Designing a minibinder against a fish Ig-like domain-containing protein

The target is an Ig-like domain-containing protein from Actinopterygii.

Target sequence: MLTLLVLTSVVLLSAAPQSEAIVVYTGWERHALVGSDIRLSCSFFSWRWTSDDVTFSWSYRPDGAKDSISIFHYTNGVPYVDNKGPFRDRLEFVGNPARRDGSILIRNLDFYDNGTFTCDAKNPPDIVGRPSSVRLLVFEKNSQVPVQSQFRLV

Starting binder sequence: QKYSKKEKIFIILFFILQILYLLRQLKHLQDALDMMEEQRREEEEEDGEEGYEEYDENYYRYQQVRRQNQIVKAALAAQIILLIAFLAQ

Folding the sequences together gives this model.
Amino acid sequence: MLTLLVLTSVVLLSAAPQSEAIVVYTGWERHALVGSDIRLSCSFFSWRWTSDDVTFSWSYRPDGAKDSISIFHYTNGVPYVDNKGPFRDRLEFVGNPARRDGSILIRNLDFYDNGTFTCDAKNPPDIVGRPSSVRLLVFEKNSQVPVQSQFRLV
Amino acid sequence: QKYSKKEKIFIILFFILQILYLLRQLKHLQDALDMMEEQRREEEEEDGEEGYEEYDENYYRYQQVRRQNQIVKAALAAQIILLIAFLAQ
Repeated sequence: MLTLLVLTSVVLLSAAPQSEAIVVYTGWERHALVGSDIRLSCSFFSWRWTSDDVTFSWSYRPDGAKDSISIFHYTNGVPYVDNKGPFRDRLEFVGNPARRDGSILIRNLDFYDNGTFTCDAKNPPDIVGRPSSVRLLVFEKNSQVPVQSQFRLV
Repeated sequence: QKYSKKEKIFIILFFILQILYLLRQLKHLQDALDMMEEQRREEEEEDGEEGYEEYDENYYRYQQVRRQNQIVKAALAAQIILLIAFLAQ
């Protein structure tokens, strides 16, 4: 009995996490037309069940800026959009925290929205992990018309 | 390899609990991978033929979760095999 229990415990331990307590993923780069809407996806993996205290934070660094600004925060089951930021009337939370999805929708993209968006997720007690960044490129219709449509409903 | 009835019941319950734990973790990993793969597909469609074979942080994050998923699958298979071998005795 003891030998078998030790063997099965070793098998279980070999499946233990080999990385950070939480892994956040946003992708790398997204392209969109001026005037369109875009869904910026953010997901995470964590060993634990999704906590009631799960949080998502989005920050934004415009092209050419040195510092990021906070544009969105989800905590205690409530989404908070920065009411003074560049997206105050155009940002909507479209994620599902129970499914580890902290995605946002940005409506009516402007050429000056180019920049880097960073998502950070915490699933207490799993809070150790790096934020993930995605670059947004917004371009004009006639210079970006691809052979196939690349803009998806999110 | 001779076990009492009480010991056999304990061992079976121990295996069942471990298998349930691994199945839960596999679901979490699969859900995460499904989302990551959807995001990667969207990026590929936006870029057309321009492949992004960069070994950036997002690539390593995806591979981390992919490797963990494979390890959990292997551990689940091993536990099931061990349980079957135990029951065959």

Every structure and binding outcome here is a computed prediction, not an experimental measurement.

Mutating glutamine 39 to isoleucine, in the binder's first helix, is predicted to enhance affinity greatly over the starting design. Both side chains lie against the target's Tyr25 and Ser41, but a branched hydrocarbon probably suits the tyrosine ring better than a polar amide does. Binder Lys27 and His28 also gain contacts with target Trp49 and Trp47, respectively. This mutant becomes the parent, the best design so far and the basis for further mutations.

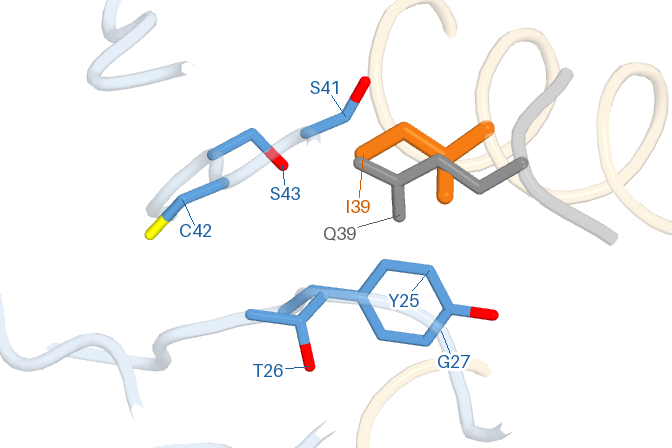
Glutamine 39 to isoleucine near target Tyr25 and Ser41, with the old side chain gray, the new one orange and target residues blue. Dashes in these pictures mark polar contacts in a single prediction; only those that persist from model to model count as bonds in the text.

With isoleucine 39 to asparagine and arginine 61 to methionine, predicted association is strongly disfavored relative to the parent. The mutant has no reliable modelled placement on the target. Asparagine makes position 39 polar again, while methionine, in the second helix, cannot reproduce arginine's hydrogen bonds to the backbone of target Val24, Arg130 and Pro131. Either change could be responsible, and neither is kept.

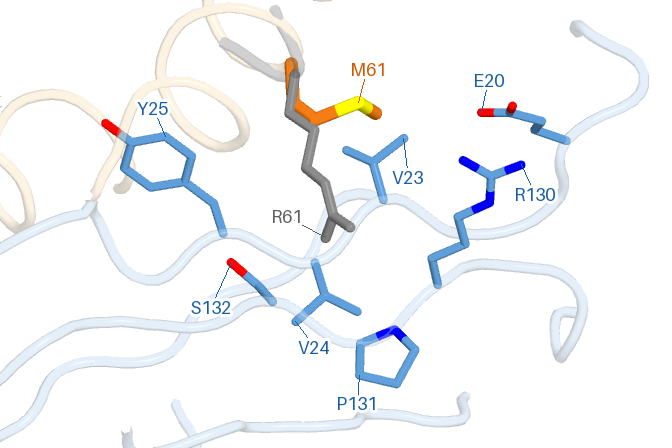
Arginine 61 to methionine, overlaid on the parent's pose, near target Val24, Arg130 and Pro131.

The mutant combining glutamine 18 to phenylalanine and glutamate 46 to glutamine performs on par with the parent in prediction. Phe18 gives up a hydrogen bond to target Thr8 and rests against Leu12 and Leu13. Gln46, at the far end of the same helix, replaces a salt bridge to target Arg30 with a hydrogen bond. These exchanges may be minor or may cancel, and the parent stays.

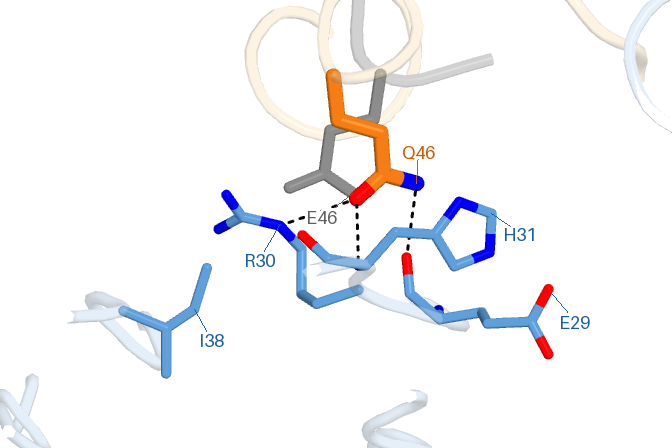
Glutamate 46 to glutamine beside target Glu29, Arg30 and His31.

Carrying leucine 22 to alanine, the binder is expected to bind much like the parent. Even the small alanine reaches target Leu12, and binder Ala75 now touches that residue too, so a large side chain seems unnecessary here. The mutation is not carried forward.

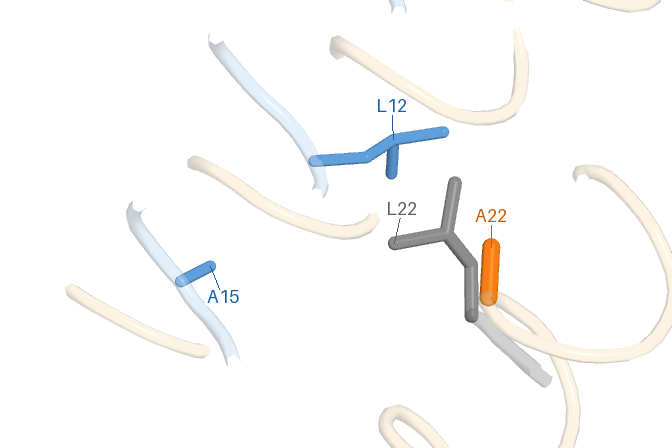
Leucine 22 to alanine near target Leu12 and Ala15.

The tyrosine 3 to leucine mutant is modelled to bind about as strongly as the parent. Leucine, in the binder's opening loop, still contacts target Met1 but loses the hydrogen bond to its backbone. A bond between chain ends, which are often mobile, probably contributes little. Tyrosine stays.

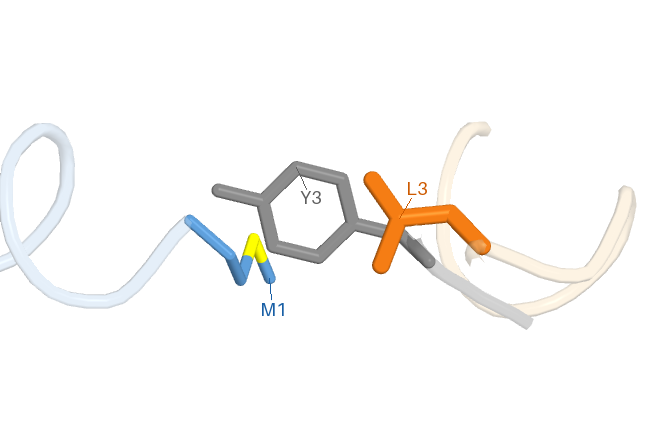
Tyrosine 3 to leucine beside target Met1.

Prediction places arginine 24 to threonine with glutamate 57 to aspartate level with the parent. Arg24 only grazes target Trp47, Arg48 and Trp49, whereas Thr24 settles against Trp49. Asp57 turns a marginal contact with target Arg130 into a salt bridge. These contacts look useful but bring no clear gain, and the pair is dropped.

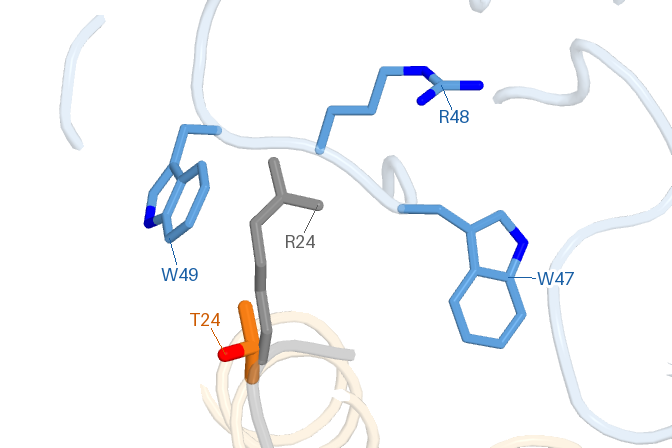
Arginine 24 to threonine near target Trp47, Arg48 and Trp49.

Aspartate 56 to threonine with asparagine 58 to glutamine is predicted to enhance affinity over the parent. Thr56, in the loop between the helices, keeps its contact with target Trp28 while shedding a charge. Gln58, early in the second helix, retains hydrogen bonds to target Ser132 and the Gly27 backbone, adds others to Thr26 and the Ser133 backbone, and touches Trp28. Elsewhere, binder Glu38 pairs with target Arg99, and binder Arg40 bonds to Tyr25. Glutamine's longer reach is a plausible explanation, but neither mutation is tested alone. This mutant becomes the parent.

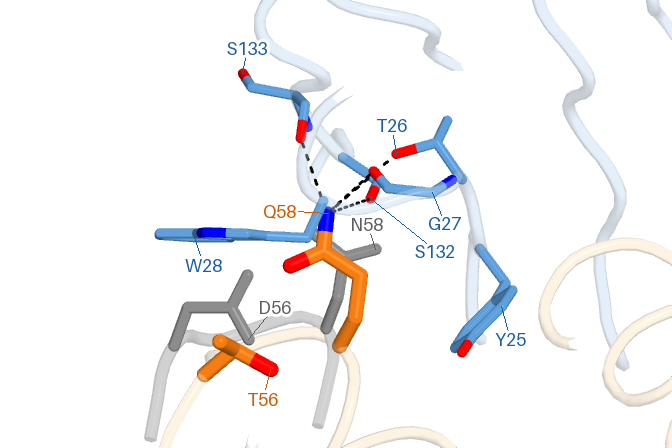
Asparagine 58 to glutamine and aspartate 56 to threonine near target Thr26, Gly27, Trp28, Ser132 and Ser133.

For the binder carrying phenylalanine 10 to alanine and isoleucine 11 to leucine, computed association is on par with the parent. Position 10 has no consistent target contact with either side chain, and Leu11 only brushes target Met1 and Leu5, where Ile11 rested on Met1. This early stretch of the first helix appears tolerant, and the parent stands.

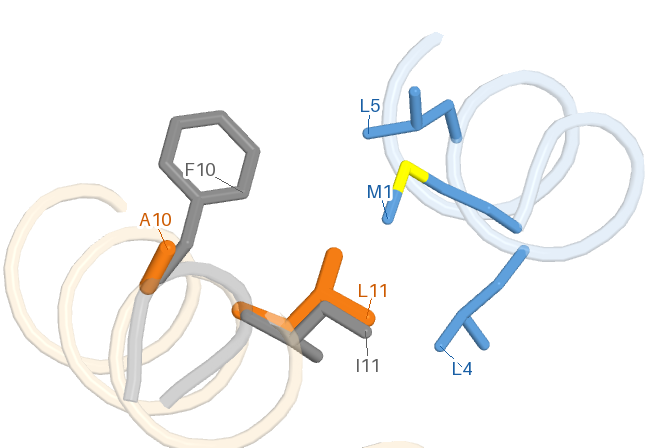
Isoleucine 11 to leucine and phenylalanine 10 to alanine near target Met1, Leu4 and Leu5.

The valine 65 to phenylalanine mutant performs worse than the parent in prediction. Both residues sit against target Val23 and Phe45, so the ring finds no new partner. Binder Arg61, one helical turn away, loses its hydrogen bond to the target's Arg130 backbone, and the Glu38 and Arg40 interactions just gained disappear. The ring may be too bulky for this spot, and valine stays.

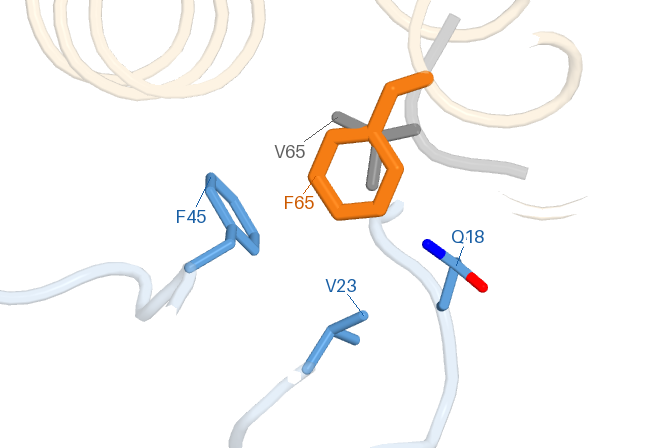
Valine 65 to phenylalanine beside target Val23 and Phe45.

Carrying isoleucine 71 to asparagine and glutamine 79 to glutamate, the binder is predicted to bind no differently from the parent. Both positions face the target's N-terminal helix. Asn71 largely withdraws from Ala15, while Glu79 stays against Thr8 and Val11 but loses the hydrogen bond to the Thr8 backbone, having no amide to donate it. These contacts seem dispensable, and the parent is unchanged.

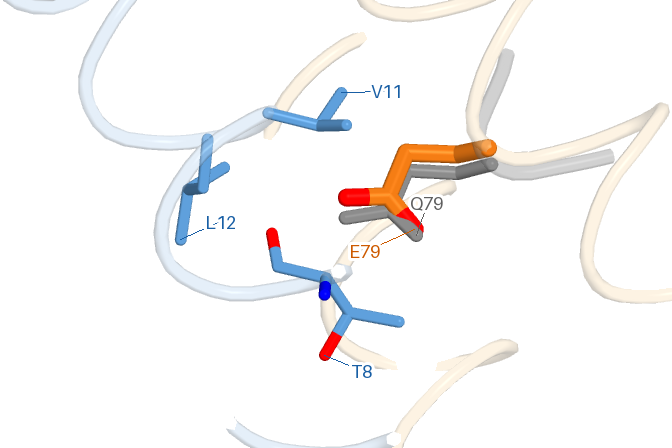
Glutamine 79 to glutamate near target Thr8, Val11 and Leu12.

The phenylalanine 14 to histidine mutant is computed to bind about as strongly as the parent. Histidine keeps the contact with target Leu5 and adds a hydrogen bond to Thr8. That bond may only offset the cost of shielding a more polar ring from water. Phenylalanine stays.

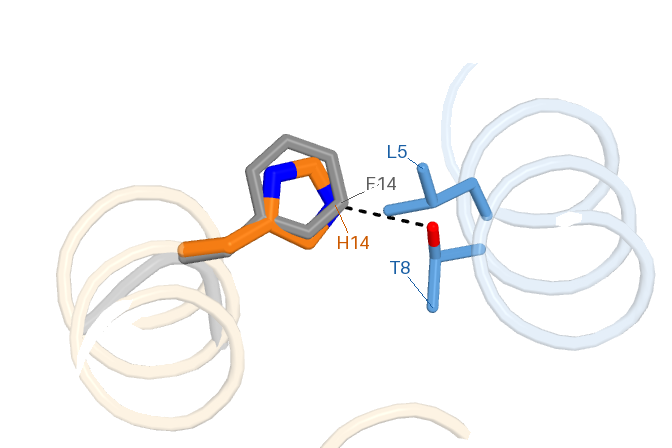
Phenylalanine 14 to histidine near target Leu5 and Thr8.

Modelling places glutamine 64 to histidine with glutamine 79 to arginine level with the parent. Position 64 remains at the fringe of the interface, skimming target Val23. Arg79 shifts from target Thr8 and Val11 to Ser9 and Leu12. Position 79 has now accepted either charge, which suggests little selectivity there. Neither mutation is kept.

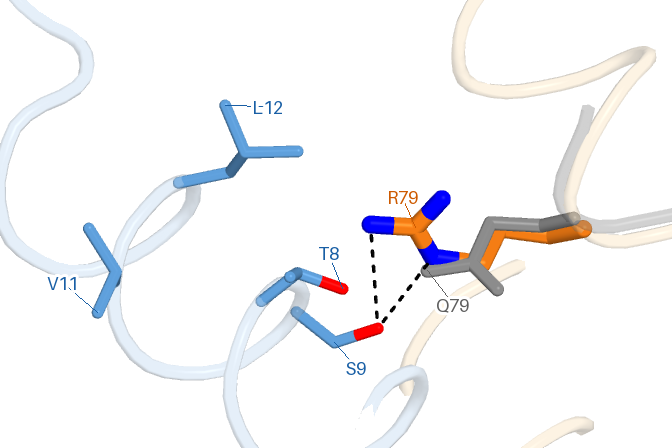
Glutamine 79 to arginine near target Thr8, Ser9, Val11 and Leu12.

Glutamate 46 to aspartate is predicted to preserve the parent's affinity. The shorter acid keeps both the salt bridge to target Arg30 and the hydrogen bond to the His31 backbone, so the extra length appears unnecessary. The parent stays.

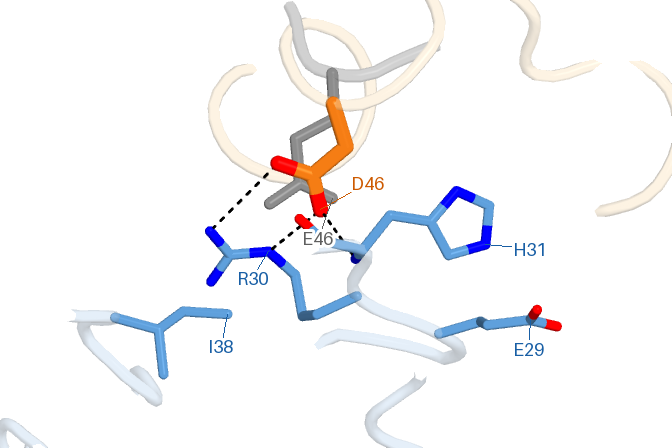
Glutamate 46 to aspartate beside target Arg30 and His31.

With histidine 28 to leucine and glutamate 46 to aspartate, predicted association is favored over the parent. Asp46 behaves as before, and since it makes no clear difference alone, the gain probably comes from Leu28. This residue, midway along the first helix, lies against target Trp47, Arg48 and Trp49, as histidine did. It loses side-chain hydrogen bonds to Arg100 and the Trp47 backbone, though its own backbone still bonds to Arg100. A nonpolar surface against the tryptophans seems worth more than those lost bonds. The mutant becomes the parent, with both mutations.

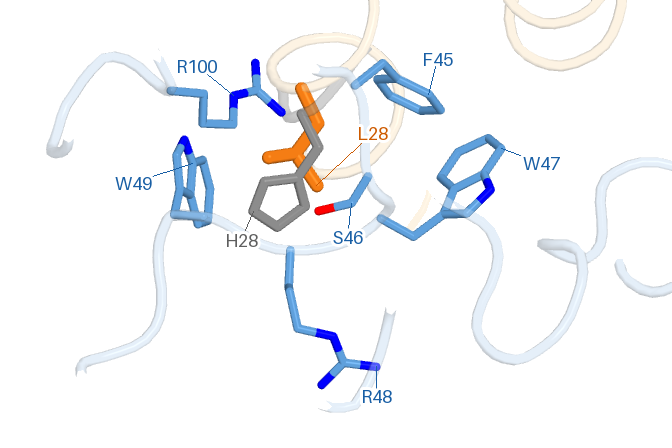
Histidine 28 to leucine near target Trp47, Arg48, Trp49 and Arg100.

The mutant combining isoleucine 11 to leucine and valine 65 to phenylalanine performs worse than this parent in prediction. Leu11 keeps the contact with target Met1, and Phe65 those with Val23 and Phe45. Binder Arg61 again loses its bond to the Arg130 backbone, along with its packing against Val23 and Ser132. Phe65 is the likelier cause, since it is unfavorable alone and Leu11 was tolerated earlier. Neither is kept.

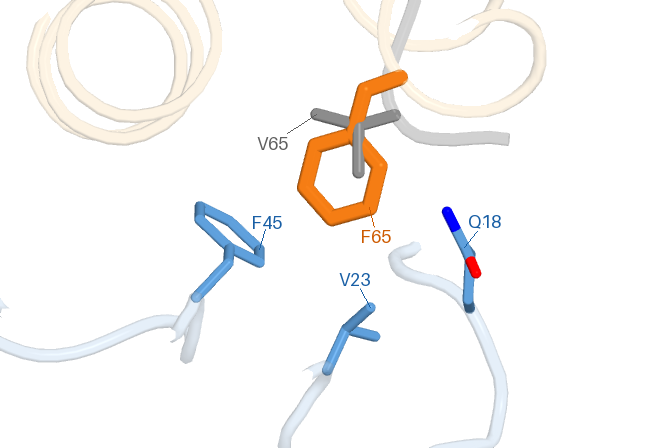
Valine 65 to phenylalanine near target Val23 and Phe45.

The best design overall carries Leu28, Ile39, Asp46, Thr56 and Gln58. It has a confidently modelled interface and is predicted to bind far better than the starting design.

Final binder sequence: QKYSKKEKIFIILFFILQILYLLRQLKLLQDALDMMEEIRREEEEDDGEEGYEEYTEQYYRYQQVRRQNQIVKAALAAQIILLIAFLAQ

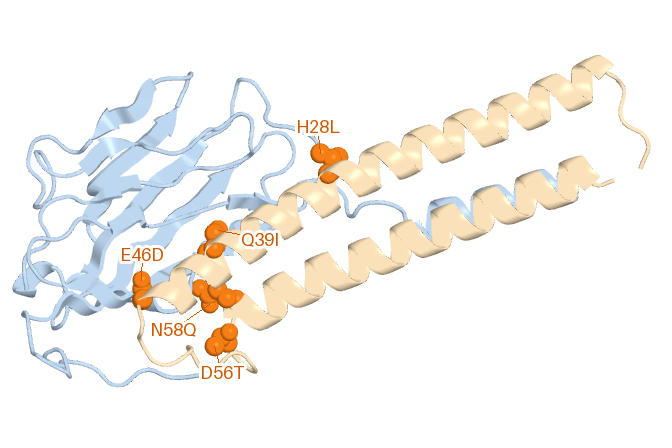
The final complex, with the target pale blue, the binder pale orange and side chains that differ from the start shown as orange spheres.

Against this target, the predictions favor aliphatic side chains facing its aromatic residues: binder Ile39 on target Tyr25, and binder Leu28 on target Trp47 and Trp49. They also favor the pairing of Thr56 and Gln58, with glutamine bridging target Thr26 and Gly27 to Ser132 and Ser133. Arg61 appears worth keeping for its bonds to the target backbone, and position 46 accepts either acid opposite target Arg30. Residues facing the target's N-terminal helix tolerate varied chemistry, with no predicted gain from the mutations tried. The changes to avoid are a bulky ring in place of Val65 and the combination of a polar residue at 39 with loss of Arg61.